# Design review: a minibinder for the Ig-like C2-type domain of human myomesin-3

Target, myomesin-3: PSVEFTSVLKPVFAREKEPFSLSCLFSEDVLDAESIQWFRDGSLLRSSRRRKILYTDRQASLKVSCTYKEDEGLYMVRVPSPFGPREQSTYVL

Starting binder: SSLSEAERERRERLAQEQHELQVPFLRVLVKRKFKEKGFSDEDAEKAAEELVEEYKERFKKHPDKPNKQLQEFREKLKEKLKEAQ

Structure prediction before any mutation:
Amino acid sequence: PSVEFTSVLKPVFAREKEPFSLSCLFSEDVLDAESIQWFRDGSLLRSSRRRKILYTDRQASLKVSCTYKEDEGLYMVRVPSPFGPREQSTYVL
Amino acid sequence: SSLSEAERERRERLAQEQHELQVPFLRVLVKRKFKEKGFSDEDAEKAAEELVEEYKERFKKHPDKPNKQLQEFREKLKEKLKEAQ
């Protein structure tokens, strides 16, 4: 069985100085969770004190603890799959 | 290798759900960006309608590539803001 999404990456209205999160579910466990990538406007994102990239129990999440204006953009999550990478995108405003 | 019928149906359902959730956000995004650049409410609304309708048409033609349609929307919005300046 291949890794497929089982939920949508929902768009978010984020309020400045408040947290926001993005999450999605998969059909199978992703064995190498480090292979899951998140992008904003085409730029690869990394975990930091303010931004946490998490994976547990078939769920990938990106959590931002305090929103700044530059967090706005088109976000994409990418996961490897035997039939090519699987991707989902959504906006954060 | 080939996708099962169930997997194809799931992909289609999720793509449609994502599309329906995105449309109202895309309208707000366009209006906000135009108003930040100093355009009137009327101009912002007109631009939002145009860009969102184009996005809907592209999705209808390529429902299997929803991410590409959002990427195209982002690029088209950038172009429209540039032209308007």
């Amino acid at each position: 069985p291949s890794v497929e999404f089982t939920s949508v990456l929902k768009p978010v209205f984020a309020r400045e100085k408040e947290p926001f999160s993005l999450s999605c579910l998969f059909s199978e466990d992703v064995l190498d969770a480090e292979s899951i990538q998140w992008f904003r406007d085409g730029s690869l994102l990394r975990s930091s004190r303010r931004r946490k990239i998490l994976y547990t129990d078939r769920q990938a999440s990106l959590k931002v603890s305090c929103t700044y204006k530059e967090d706005e953009g088109l976000y994409m999550v990418r996961v490897p799959s035997p039939f090519g990478p699987r991707e989902q995108s959504t906006y954060v405003l | 290798s080939s996708l099962s019928e169930a997997e194809r149906e799931r992909r289609e359902r999720l793509a449609q759900e994502q599309h329906e959730l995105q449309v109202p956000f895309l309208r707000v995004l366009v209006k906000r960006k135009f108003k930040e650049k100093g355009f009137s409410d009327e101009d912002a609304e007109k631009a939002a309608e145009e860009l969102v309708e184009e996005y809907k048409e592209r999705f209808k033609k390529h429902p299997d590539k929803p991410n590409k349609q959002l990427q195209e929307f982002r690029e088209k919005l950038k172009e429209k803001l540039k032209e308007a300046q």

All structures and outcomes here are a model's predictions, and none was measured at the bench.

## Step 1: Q22->Y/F25->D

In binder helix 1, Q22 touched target P11 and hydrogen-bonded to T90, while F25 covered target P11, V12, F13 and L93. Computed binding went down sharply. The variant could not be placed reliably on the target. A charged aspartate probably suited that nonpolar patch poorly, though the bulky tyrosine may have contributed.

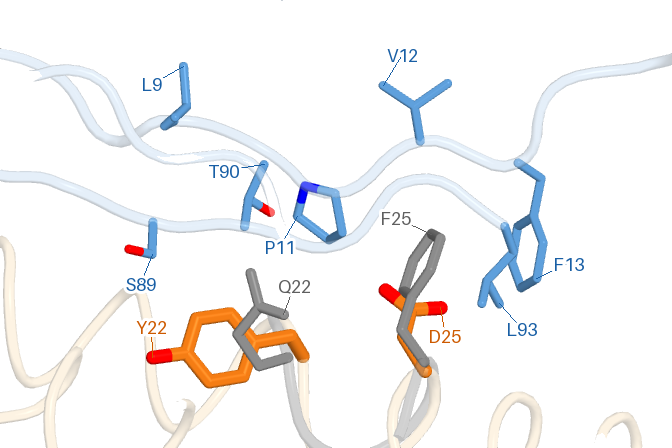
Q22->Y/F25->D overlaid on the earlier pose near target P11, F13 and T90, with old side chains gray, new ones orange and target residues blue. Here and below, any dashes link polar atoms that lie close in one sampled model; the discussion ignores those that don't recur across predictions.

## Step 2: R11->A/E17->W

Binder R11 formed a salt bridge with target E4 and lay against R86, and binder E17 touched target V8. This pair was predicted to weaken binding greatly. A11 made no lasting contact, W17 still met V8, and binder L70 lost target Y91. Either the missing salt bridge or tryptophan's bulk could have been responsible.

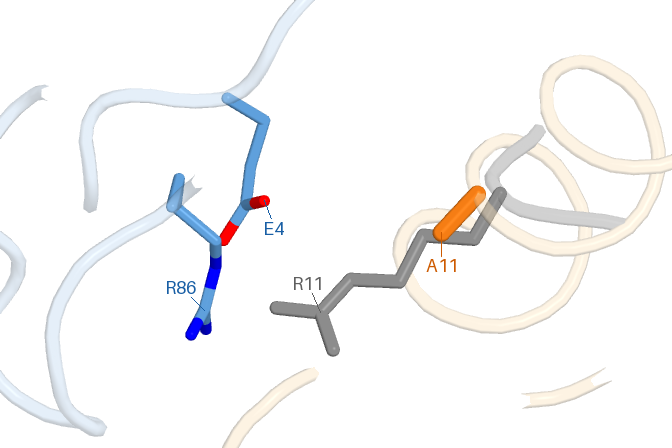
R11->A beside target E4 and R86.

## Step 3: S1->G/E7->F/N67->R/R74->A

Binder S1 touched target F83, and E7 had no regular partner. In helix 3, N67 hydrogen-bonded to the target backbone at E87 and S89, while R74 paired with target D41 and touched target L74. The variant was expected to be a much weaker binder. Its placement was uncertain, perhaps because a long arginine could not reproduce asparagine's close backbone bonds.

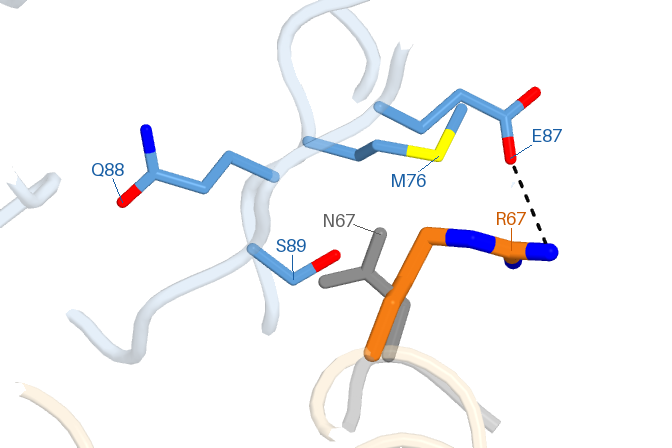
N67->R near target E87, Q88 and S89.

## Step 4: R11->E/L14->Q/L21->Q/N67->E

Binder L14 lay across target F5 through V8, and L21 rested on target P11. R11 and N67 held target E4 and the E87–S89 backbone, respectively. Computed binding fell steeply. E11 paired with target R86, Q14 and E67 bonded to the target backbone at F5 and Q88, and Q21 moved to target K10. These polar contacts apparently could not replace the leucine packing and original bonds.

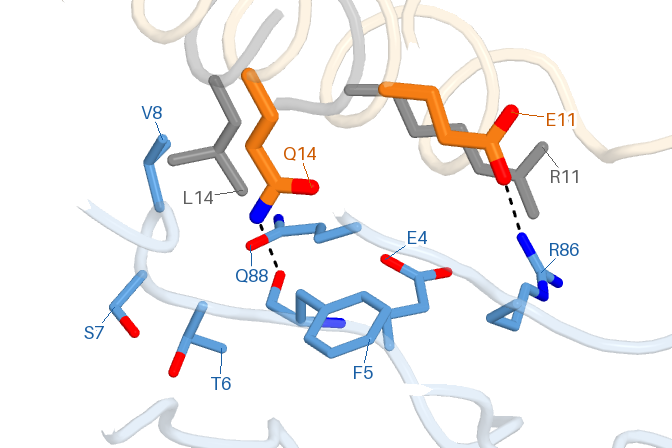
R11->E/L14->Q with target E4 through V8 and R86.

## Step 5: E7->W/R11->K/N67->D

Binder E7 had no stable contact, R11 paired with target E4, and N67 bonded to the target backbone at E87 and S89. The substitutions were predicted to weaken binding. W7 reached target E4 and S27, but K11 only grazed E4, and D67 bonded to the backbone of target Q88 and S89. The lost salt bridge or the new charge beside the strand may have outweighed the added packing.

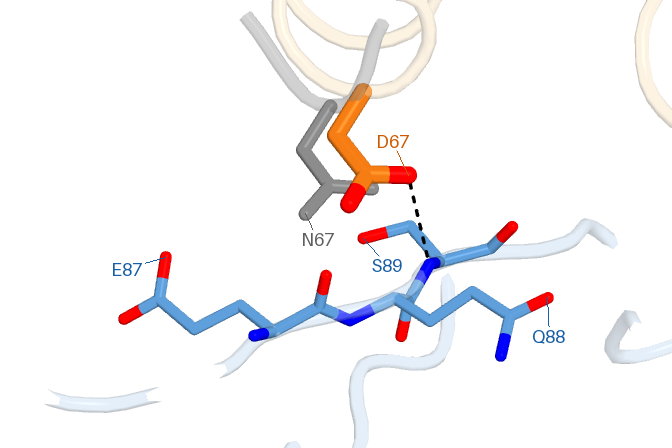
N67->D beside target E87, Q88 and S89.

## Step 6: R10->I/L14->S

Binder R10 touched target T6, within the F5–V8 loop covered by binder L14. A much weaker binder was predicted. I10 merely brushed target E4 and F5, while S14 kept none of leucine's packing and bonded to the F5 backbone. Uncovering the loop was the likely cost, despite new contacts near the binder's N-terminus.

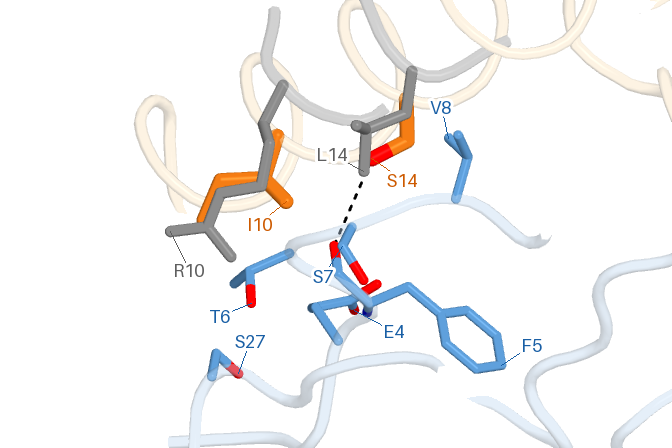
R10->I/L14->S along target E4 through V8.

## Step 7: R11->H/F73->M

Binder R11 supplied the salt bridge to target E4, whereas F73 scarcely reached target Y91. Computed binding went down. H11 hydrogen-bonded to E4, M73 had no consistent partner, and binder L26 and L70 lost Y91 as R74 moved onto it. Both the loss of charge pairing and this rearrangement were plausible causes.

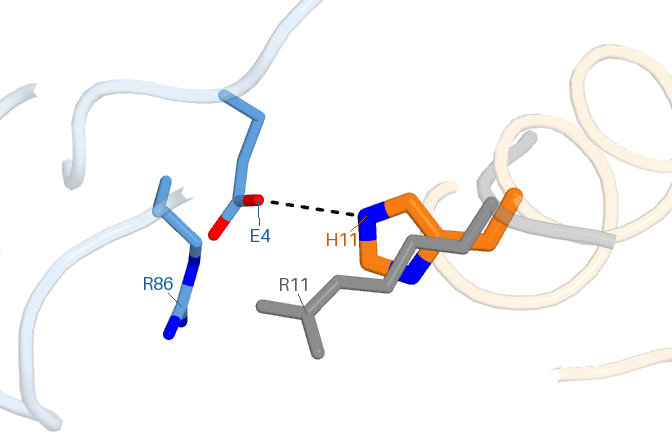
R11->H near target E4 and R86.

## Step 8: L21->V/F25->Q/R32->F/E36->Y

Binder L21 and F25 shared target P11, with F25 also covering V12, F13 and L93. Binder R32 skimmed target F13 and L93, and E36 skimmed target K69. The set was predicted to weaken binding severely. No dependable complex emerged. As in step 1, a polar residue at position 25 was a likely culprit, though it was not tested alone.

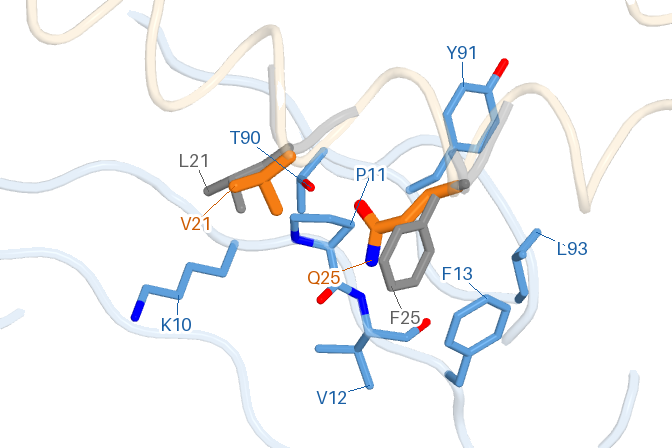
L21->V/F25->Q overlaid on the earlier pose near target P11, V12, F13 and L93.

## Step 9: E7->Q/R74->I

Binder E7 lacked a regular partner, while R74 touched target L74 and formed a salt bridge with target D41. Computed binding went up, making this the best design so far. Q7 hydrogen-bonded to target S2, and I74 settled on target Y91. Binder L26 and L70 left Y91, with L70 gaining target T90. Nonpolar packing on the tyrosine may have helped, as may removing a negative charge near target E4.

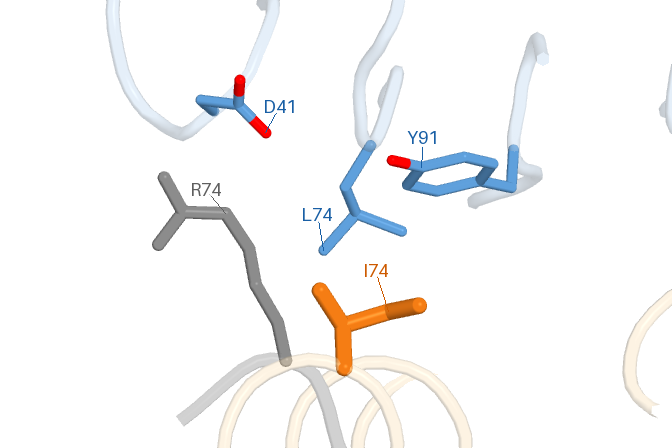
R74->I among target D41, L74 and Y91.

## Step 10: R32->E/K33->E

In the step 9 design, R32 rested on target L93 and K33 paired with target E72. Reversing both charges was predicted to weaken binding. E32 lost contact, and E33 placed its negative charge near E72, probably turning attraction into repulsion.

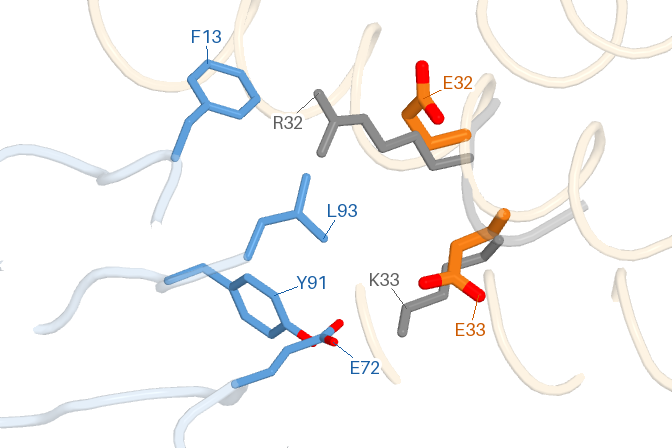
R32->E/K33->E near target E72 and L93.

## Step 11: K33->V/N67->H

Binder K33 formed the salt bridge to target E72, and N67 held the target's E87–S89 backbone. The variant was expected to be a weaker binder than the best design so far. V33 had no lasting contact, and H67 touched target M76 and S89 without the backbone bonds. Giving up these polar anchors probably explained the decline.

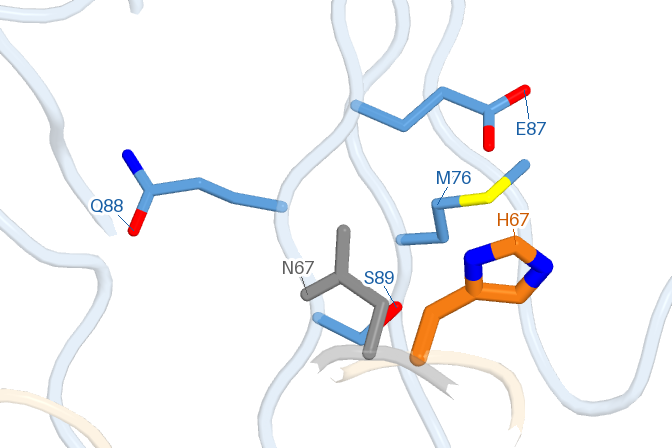
N67->H beside target M76 and E87 through S89.

## Step 12: E5->P/E12->R/Q22->L

Binder E5 and E12 had no stable target contacts, while Q22 touched target P11 and hydrogen-bonded to T90. Together, the substitutions were predicted to strengthen binding, and all were carried forward. L22 kept P11 without the hydrogen bond, and binder Q18 gained target V8. Leucine plausibly suited the nonpolar proline ring better. Binder P5 and R12 stayed off the interface, although indirect effects remained possible.

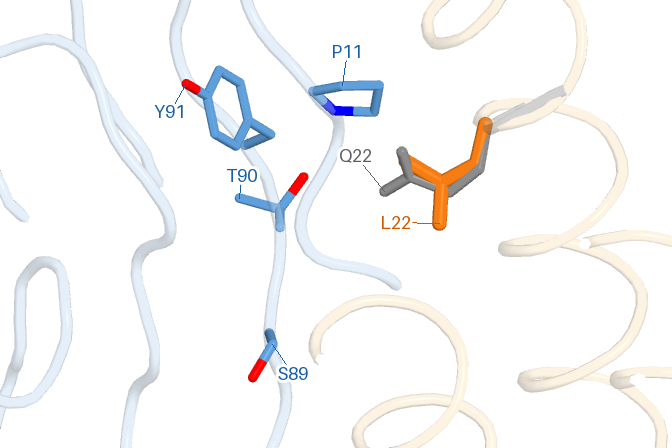
Q22->L near target P11 and T90.

## Step 13: E17->A/R32->K/L70->R

Binder E17 touched target V8, R32 touched target L93, and L70 sat against target L74, S89 and T90. Computed binding dropped far below that of the step 12 design. A17 lost V8, K32 retained L93, and R70 exchanged packing for a bond to the S89 backbone. Putting a charge into leucine's packed site was a likely cost, possibly compounded at V8.

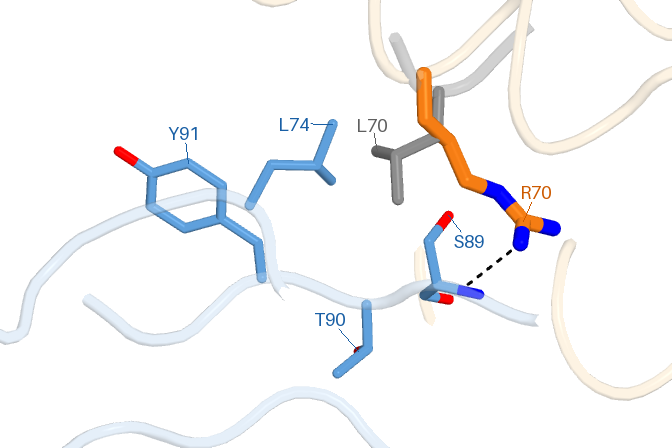
L70->R against target L74, S89 and T90.

## Step 14: R11->H/V28->Y

Binder R11 paired with target E4, and V28 touched target F13. The result was expected to be a weaker binder. Y28 reached both target F13 and L93, but H11 had no persistent contact. The decline echoed step 7, which also included histidine here, though tyrosine's own effect was unresolved.

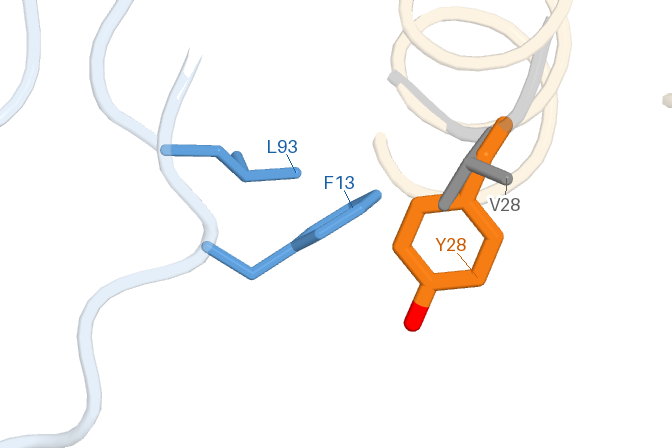
V28->Y beside target F13 and L93.

## Step 15: Q7->E/R10->L/Q69->N/I74->H

Binder Q7 lightly touched target S2 and E4, R10 met target T6, Q69 had no regular partner, and I74 lay on target Y91. Computed binding decreased. E7 brought a like charge near E4, L10 made only glancing contacts, and N69 remained unengaged. H74 hydrogen-bonded to target D41 and Y91, and binder E36 gained a salt bridge to target K69. Repulsion at E4 or greater polarity at binder position 74 may have outweighed these gains.

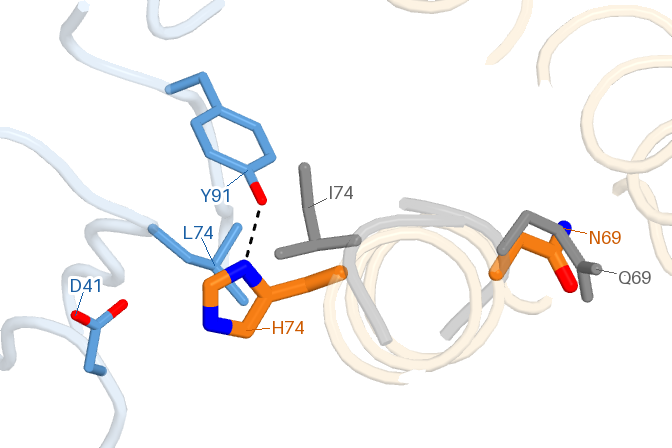
Q69->N/I74->H with target D41, L74 and Y91.

## Step 16: Q7->K/E17->M/R32->I/N67->L

Binder Q7 brushed target S2 and E4, E17 and R32 rested on target V8 and L93, and N67 bonded to the target backbone. These substitutions were predicted to weaken binding. K7 bonded to S2 and touched E4, but M17 and I32 only grazed their partners. L67 touched target S89 with a side chain unable to hydrogen-bond, probably an important loss.

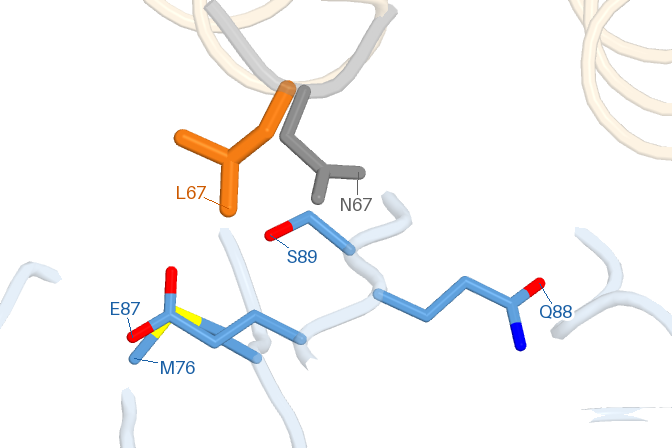
N67->L near target E87, Q88 and S89.

## Step 17: R10->V/R11->N/F25->I

Binder R10 touched target T6, R11 paired with target E4, and F25 covered target P11, V12, F13, Y91 and L93. Computed binding was essentially unchanged, and the substitutions were not kept. V10 skimmed target F5, N11 lost the salt bridge, and I25 retained P11, F13 and L93. New hydrogen bonds from binder Q18 to target L9 and T90 may have compensated, suggesting that the salt bridge was not indispensable.

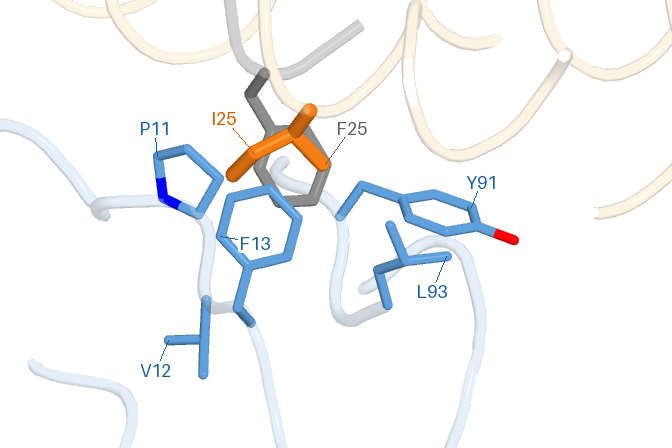
F25->I against target P11, V12, F13, Y91 and L93.

## Step 18: R10->L/Q18->I/F25->L/K65->E

Binder R10 touched target T6, while Q18 met target V8 and bonded to the S89 backbone. F25 covered the patch around target F13, and the binder's loop residue K65 had no stable partner. The variant was expected to be a stronger binder and became the best design so far.

L10 and L25 preserved their predecessors' contacts, I18 lay across target V8 and P11, and E65 stayed unengaged. Binder Q7 gained a hydrogen bond to target E4, and V28 reached target L93. A more continuous nonpolar face on helix 1 probably helped, although no single substitution could be credited.

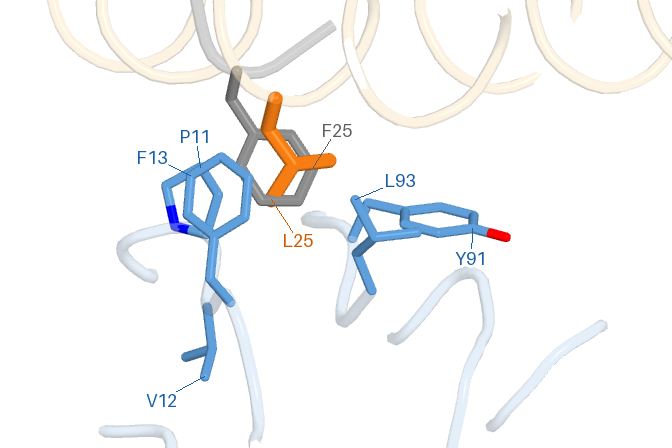
F25->L among target P11, V12, F13, Y91 and L93.

## Step 19: R11->K/L21->I/L25->E

Binder R11 paired with target E4, L21 touched target P11, and L25 covered target P11 through F13, Y91 and L93. Computed binding went down drastically, so the step 18 design was retained. The variant had no reliable placement. As in step 1, the likeliest reason was a carboxylate facing the nonpolar patch.

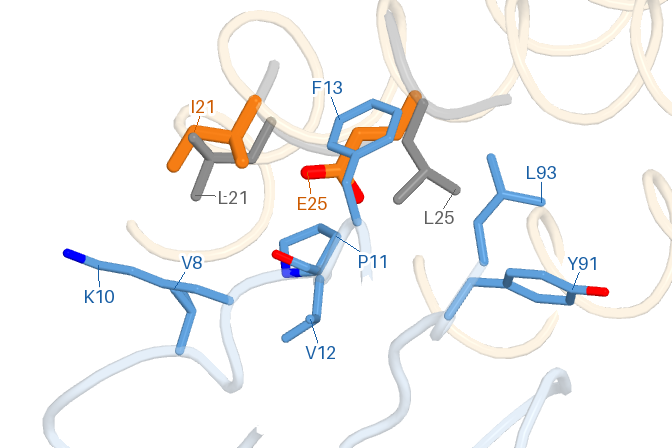
L21->I/L25->E overlaid on the earlier pose near target P11, F13, Y91 and L93.

## The final design

The best design overall came from step 18 and was expected to be a much stronger binder than the start. It combined steps 9, 12 and 18, giving E5->P/E7->Q/R10->L/E12->R/Q18->I/Q22->L/F25->L/K65->E/R74->I.

Final binder: SSLSPAQRELRRRLAQEIHELLVPLLRVLVKRKFKEKGFSDEDAEKAAEELVEEYKERFKKHPDEPNKQLQEFIEKLKEKLKEAQ

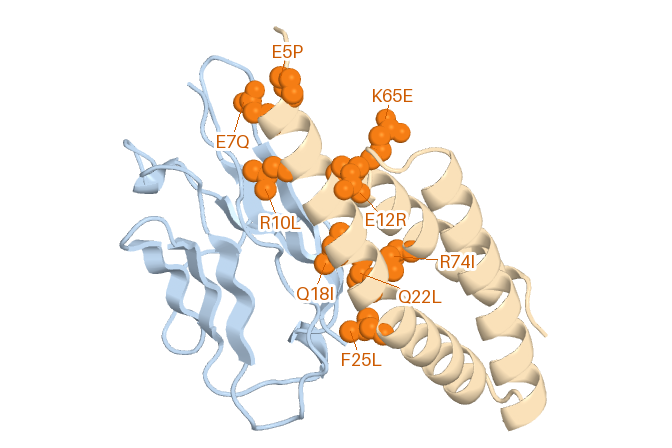
The final complex, with the target pale blue, the binder pale orange and side chains that differ from the start as orange spheres.

## What this target wants from a binder

The predictions favored a nonpolar stripe along binder helix 1: L14 over the target's F5–V8 loop, I18, L21 and L22 around target P11, and L25, V28 and L29 across the patch formed by target F13, Y91 and L93. Position 25 accommodated phenylalanine, isoleucine or leucine, whereas every variant with aspartate, glutamate or glutamine there lost a reliable pose. On helix 3, the preferred design placed L70 against target L74, S89 and T90, and I74 on target Y91.

The predictions also favored a few polar anchors. Binder N67 held the target backbone at E87 and S89, and K33 paired with target E72. Every variant replacing either had weaker computed binding. Binder R11 opposite target E4 was usually preferred, though one variant lost it without a net cost.

Because substitutions always came in groups, these preferences are inferences. They argue against polar residues at binder positions 14, 25 and 70, against acidic residues at 7 and 33, and against trading nonpolar packing for an extra hydrogen bond.